Designing a minibinder against ribosomal protein uL6

How does a small helical protein hold on to a surface that is oily in some places and charged in others? That is the problem posed by this site on uL6, a protein of the large ribosomal subunit. Methionine, isoleucine and leucine side chains lie close to aspartate, lysine and arginine, and burying the first kind risks stripping water from the second. All structures and binding outcomes here come from computation, and none has been measured in the lab.

Target sequence: MSRIGKKPIPVPSSVKVEMKNNTFSAKGPKGELAFSVHPDMKVEFEGSVINVTRPTDSINHRALHGMTRSILANLVTGVSAGFEKSLEIQGIGYKANMQGPTLVMSLGLSHNIEFAKPSGVEIEVKDQRVVTVRGIDKHRVGEIAAKIRAFKPPEPYKGTGIRYSGEQVRRKEGKAGAK

Starting binder, 71 residues: EKLTKEEYRFLRNLAEKIYKEFISKTDDKELKDEATIEFADLLEKIKGVDNADELIDKISYYATRLVFLKQ

In the starting model, the binder's first helix lies against the target's Ile59, Asn60, Ala63 and Met67. Its third helix reaches the target's Ile71, the strand residue Leu33 and the stretch from Ile136 to His139. Each candidate alters the best design so far and is compared with it.

1. Ser60→Leu is predicted to destabilize the complex. The binder's Ser60, in the third helix, only grazes the target's Met67, Ser70 and Ile71. Leucine might fill a gap there, but the model can no longer place the binder reliably, which suggests there is too little room. Serine stays.

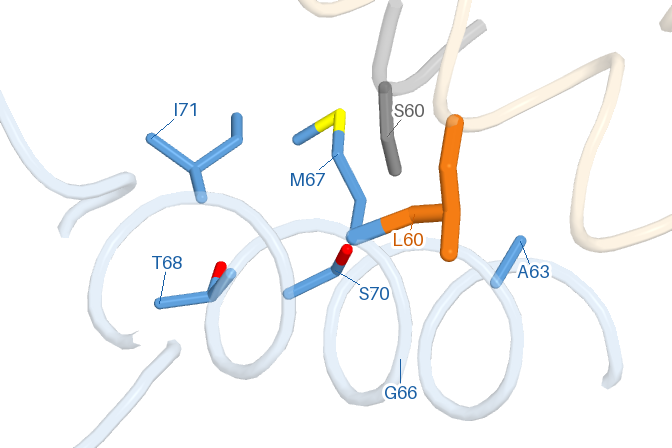
Ser60→Leu near the target's Met67, Ser70 and Ile71, with the old side chain in gray, the new one in orange and target residues in blue. Each close-up shows one of several predicted models, with close polar atoms joined by dashes; only those that persist from model to model count as bonds in the text.

2. With Arg65→Ala, predicted binding comes out about equal to that of the starting design. This third-helix arginine forms a salt bridge with the target's Asp137 and leans on His139, while alanine makes no lasting contact. The bridge apparently adds little, as is common for ion pairs exposed to water. The substitution is not kept.

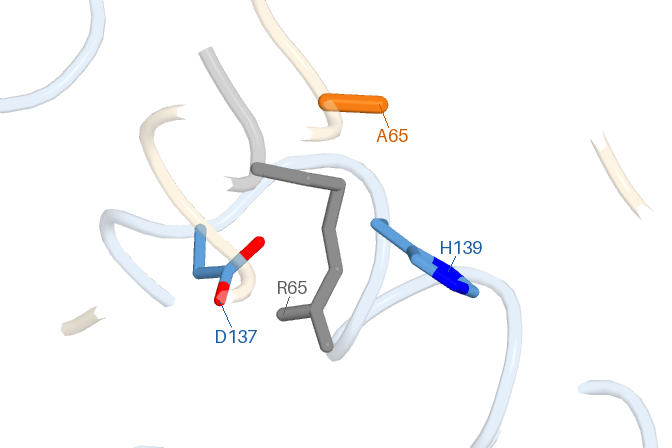
Arg65→Ala beside the target's Asp137 and His139.

3. For Ile56→Phe, the prediction is little change in binding. The isoleucine, earlier in the same helix, brushes the target's Gly66 and Met67. With phenylalanine the binder's placement is uncertain, so the tie is weak evidence that a ring fits. Isoleucine remains.

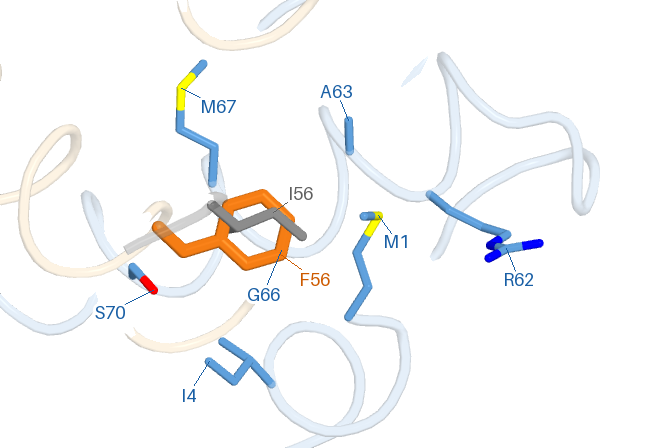
Ile56→Phe near the target's Ile4, Gly66 and Met67.

4. Together, Glu1→Arg and Phe68→Tyr leave the modelled stability of the complex about unchanged. The binder's N-terminal residue goes from having no stable contact to sitting near the target's Arg62, a like charge. Near the end of the third helix, tyrosine keeps phenylalanine's contacts with the target's Leu33 and Ile136 but loses Asp137. The binder also shifts, and neither substitution is kept.

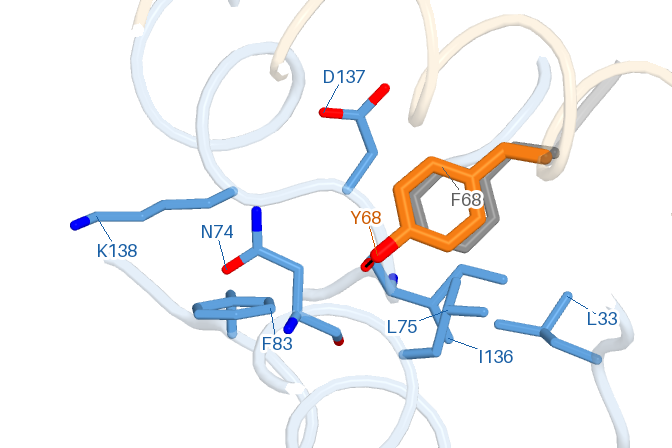
Phe68→Tyr among the target's Leu33, Ile136 and Asp137.

5. With Ser60→Ala and Tyr61→Asp, binding is predicted to be stronger. Alanine settles against the target's Met67, which serine only skimmed. Next door, aspartate gives up tyrosine's contacts with the target's Lys138 and His139 and just reaches Ser70. A methyl group may suit methionine better than a hydroxyl does, or shedding the ring may let the helix seat better, but the two effects cannot be separated. Both substitutions enter the best design so far.

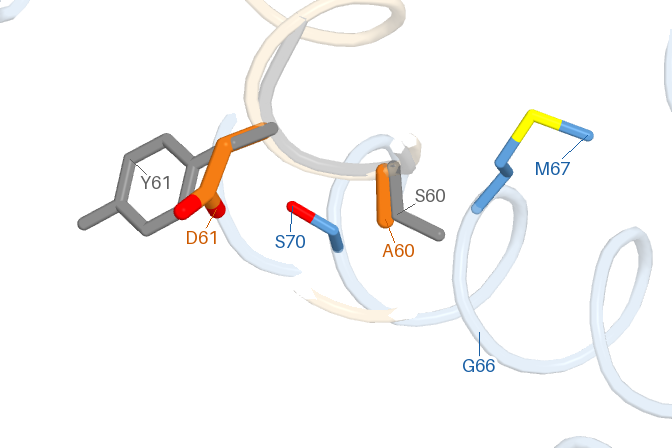
Ser60→Ala and Tyr61→Asp near the target's Gly66, Met67 and Ser70, with the old binder overlaid on the new pose.

6. Next come Glu34→Gln and Thr64→His, and the predicted result is reduced binding. Glutamine removes a second-helix charge near the target's like-charged Glu143. In the third helix, threonine hydrogen-bonds to the target's Ser70 and touches Ile71 and Asn74, whereas histidine touches Asn74 and Leu75. The binder's Asp57 gains a salt bridge with the target's Lys138, but its Ala60, Phe68 and Gln71 lose contacts. The larger ring may displace the helix, though it is not tested alone. Both are dropped.

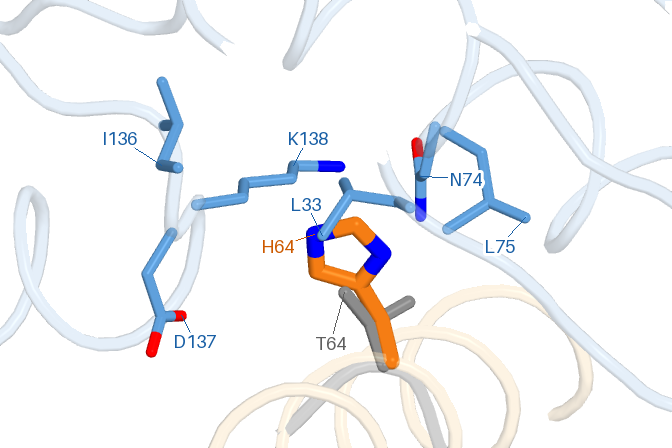
Thr64→His near the target's Asn74 and Leu75, with the old binder overlaid on the new pose.

7. Ala60→Asn with Gln71→Ile destabilizes the computed complex. Before the change, alanine meets the target's Met67, and the binder's C-terminal glutamine rests on the target's Leu33 and Ile136. Afterward, no dependable binding position emerges. Crowding at position 60 would echo the leucine result, although the isoleucine could also contribute. Neither is kept.

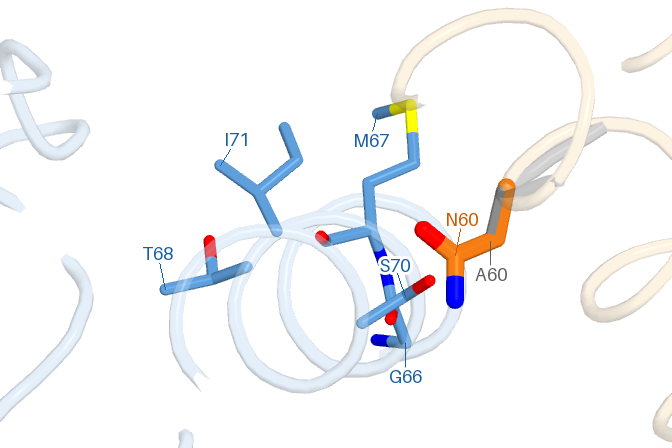
Ala60→Asn near the target's Met67, Ser70 and Ile71, with the variant overlaid on the earlier design's pose.

8. With Ala60→Gln alone, predicted binding comes out far weaker. Alanine's snug contact with the target's Met67 gives way to a complex the model cannot settle. A polar side chain has now hurt here as well as an oily one, which points to size. Alanine stays.

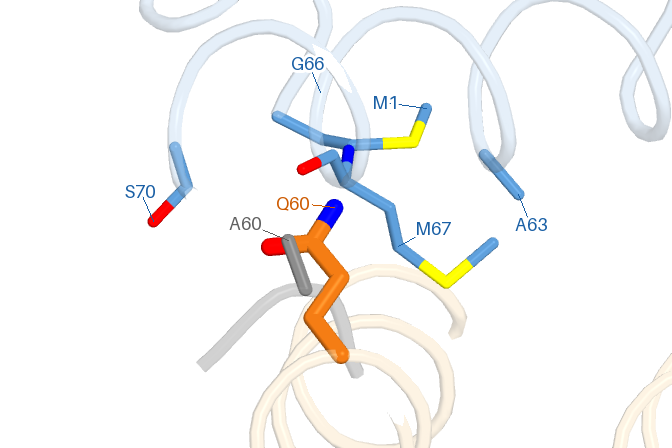
Ala60→Gln beside the target's Gly66, Met67 and Ser70.

9. Val67→Ile has essentially no predicted effect on binding. Both third-helix side chains touch the target's Phe35, with isoleucine trading Ile71 for Leu75. Small gains and losses elsewhere seem to cancel, and this nonpolar patch appears to accept either branched residue. Valine is retained.

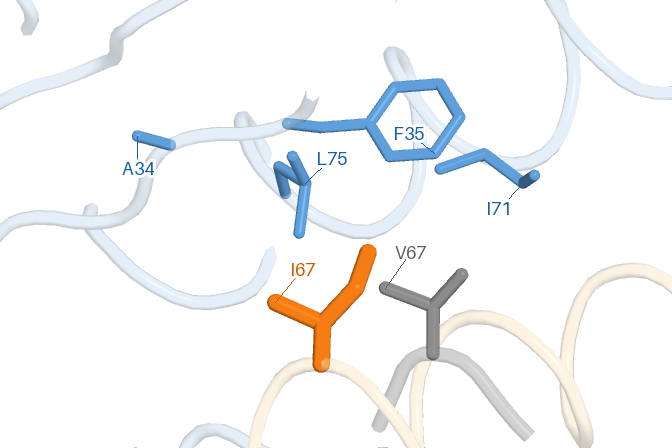
Val67→Ile near the target's Phe35, Ile71 and Leu75.

10. Glu38→Leu and Arg65→Asn leave the complex about as stable as before in the prediction. On the second helix, leucine skims the target's His139 just as glutamate does. Asparagine loses the salt bridge to the target's Asp137 and lies against His139 instead. The bridge again looks dispensable, and the pair is not adopted.

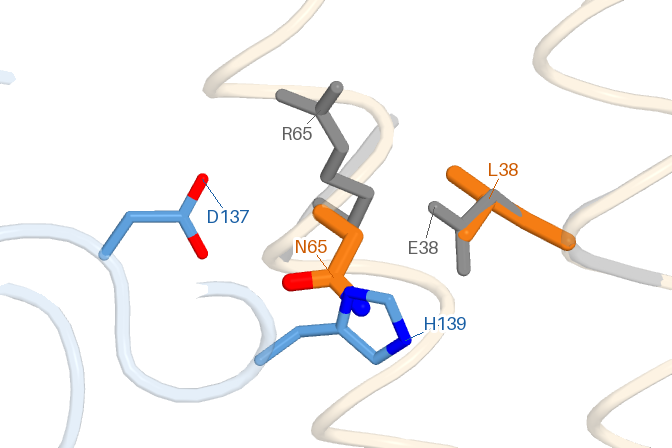
Arg65→Asn and Glu38→Leu near the target's Asp137 and His139, with the old binder overlaid on the new pose.

11. With Glu1→Arg and Arg65→Gln, binding is expected to be weaker. The N-terminus loses a faint contact with the target's Arg62, and glutamine trades the Asp137 bridge for contact with the target's His139. Similar changes were tolerated in earlier candidates, so the contacts do not explain this decline. Both are discarded.

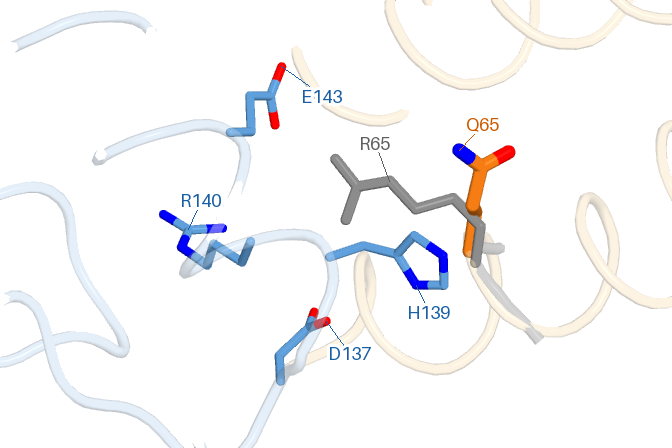
Arg65→Gln near the target's Asp137 and His139.

12. For Ala60→Met, the model predicts sharply reduced binding. Where alanine sits against the target's Met67, methionine leaves the binder without a well-defined position. Even a flexible side chain seems too large for the space between these helices. Alanine stays.

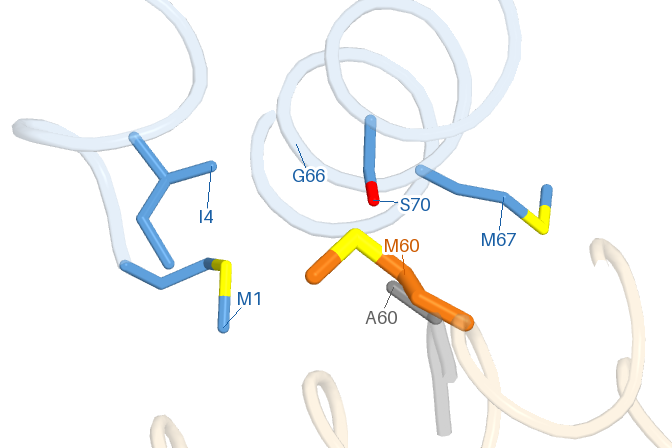
Ala60→Met beside the target's Gly66, Met67 and Ser70.

13. Arg65→His is predicted to stabilize the complex greatly. In place of arginine's salt bridge, histidine hydrogen-bonds to the target's Asp137 and nestles against both it and His139. A compact, rigid ring may combine bonding and close fit in a way that alanine, asparagine and glutamine do not. Elsewhere, the binder's Glu1, Glu6 and Glu7 gain contacts with the target's Arg3, Ile59 and Met1 backbone, respectively, while some contacts with Met67 and Leu75 lapse. This becomes the best design so far.

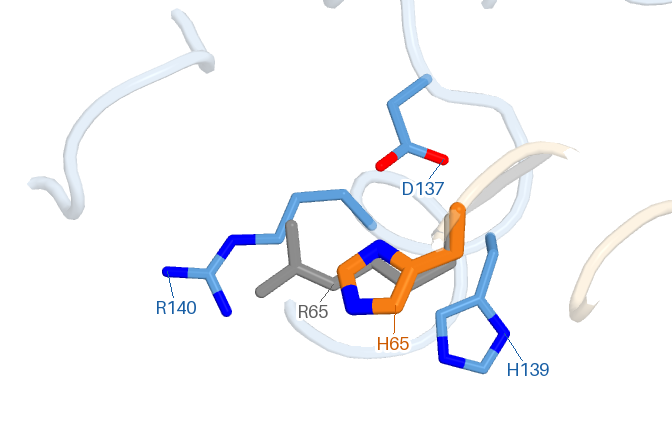
Arg65→His beside the target's Asp137 and His139, with the old binder overlaid on the new pose.

14. With Asp53→Thr and Phe68→Lys, computed binding comes out far weaker. Early in the third helix, threonine exchanges aspartate's hydrogen bond to the target's Ser2 for contact with Ile4, and other contacts with the target's N-terminus disappear. Lysine still reaches the target's Ile136 and Asp137 but lets go of Leu33, bringing a charge to a largely oily spot. Either change could be responsible, and neither is kept.

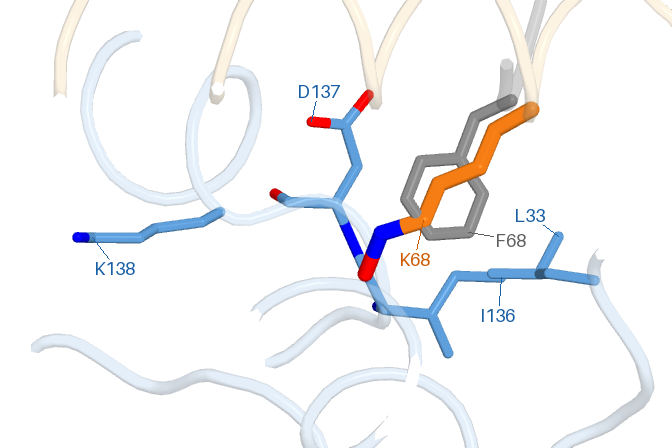
Phe68→Lys among the target's Leu33, Ile136 and Asp137.

15. Phe68→Gly brings a large predicted drop in binding. The ring covers the target's Leu33, Ile136 and Asp137, whereas glycine scarcely reaches Leu33. The binder's Thr64 also loses the target's Ile71. The likely cost is lost nonpolar burial, perhaps compounded by glycine's tendency to loosen a helix. The substitution is rejected.

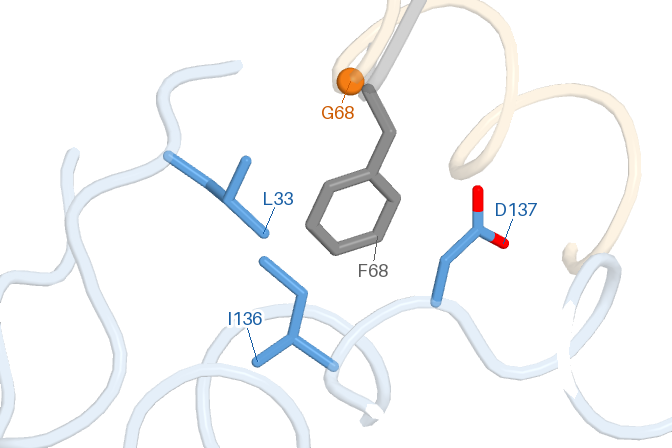
Phe68→Gly facing the target's Leu33, Ile136 and Asp137.

16. Glu1→Asp and Glu34→Asp leave the predicted complex about as stable as it was. The binder's first residue swaps a salt bridge with the target's Arg3 for contact with Met1 and Ser2, and position 34 loses a glancing touch on the target's Arg140. These peripheral contacts seem to matter little, and both glutamates remain.

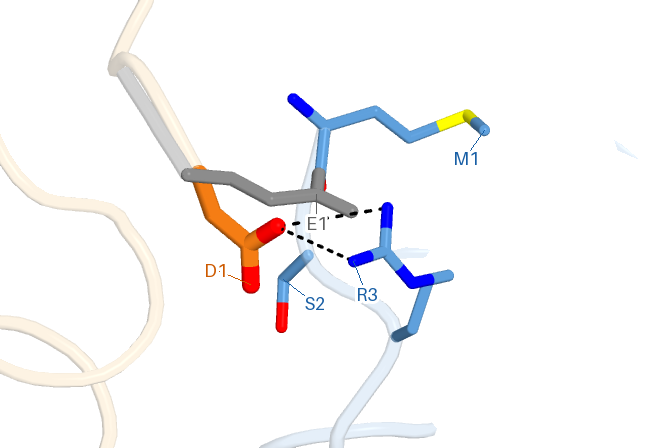
Glu1→Asp near the target's Met1, Ser2 and Arg3.

17. With Thr64→Tyr, modelled binding is far weaker. Threonine lies against the target's Ile71, Asn74 and Leu75. Tyrosine loses Ile71 but extends to the target's Leu33, Phe83 and Lys138, and hydrogen-bonds to the backbone of Asn74 and Ile136. These added contacts do not explain the loss. As with histidine here, a ring may fit only by straining the interface. Threonine stays.

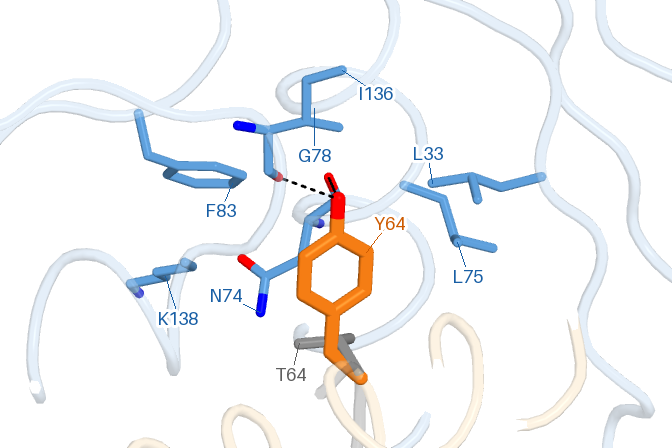
Thr64→Tyr among the target's Leu33, Asn74, Leu75, Phe83 and Ile136.

18. For Phe68→Ile, the prediction is enhanced binding. Isoleucine touches the same target residues as phenylalanine, Leu33, Ile136 and Asp137, so the contacts alone give no reason for the gain. A compact branched side chain may fit more comfortably while still providing the nonpolar cover that glycine and lysine cannot. The substitution is kept.

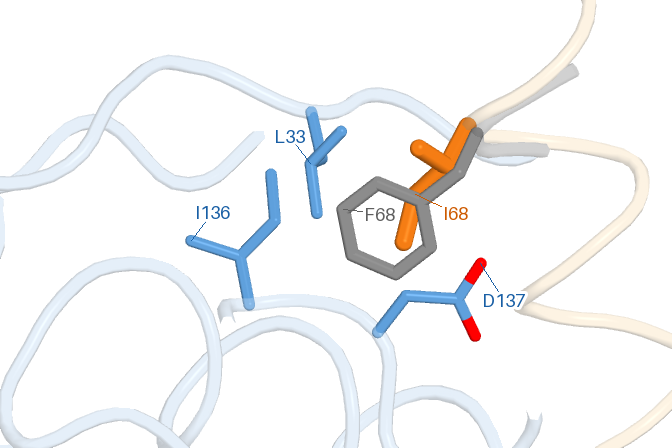
Phe68→Ile against the target's Leu33, Ile136 and Asp137.

The best design overall carries Ser60→Ala, Tyr61→Asp, Arg65→His and Phe68→Ile. It is predicted to bind far better than the starting design, and its interface is modelled with confidence.

Final binder: EKLTKEEYRFLRNLAEKIYKEFISKTDDKELKDEATIEFADLLEKIKGVDNADELIDKIADYATHLVILKQ

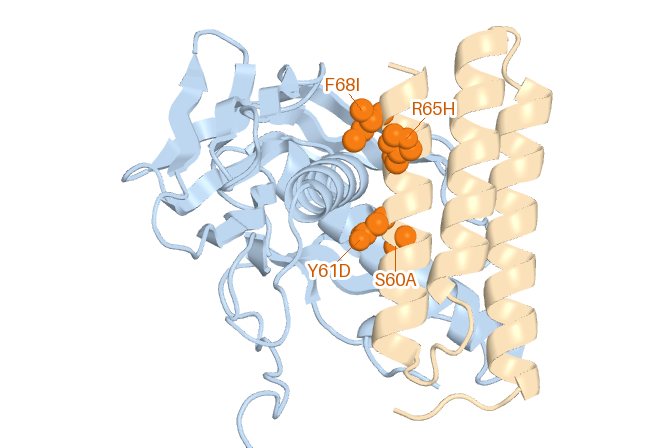
The whole final complex, with the target in pale blue, the binder in pale orange and side chains that differ from the start as orange spheres.

For this target, the predictions favor a closely seated third helix. Binder position 60 needs a very small side chain, such as alanine, facing the target's Met67 and Ser70. Position 64 does best with threonine, of the residues tried, beside the target's Asn74. Histidine at 65 suits the target's Asp137 and His139, valine or isoleucine at 67 meets Phe35, and isoleucine at 68 covers Leu33 and Ile136. In the final model, the binder's Asp61 bonds with the target's Asn74 and Lys138, though its contribution is never isolated. The binder's Phe10, Leu11 and Leu14, never varied, add nonpolar contact along the target helix from Ile59 to Met67.

The predictions argue against larger side chains at binder position 60, rings at 64, and glycine or probably lysine at 68. They give little reward for adjusting peripheral charges, or for adding contacts at the expense of a close fit.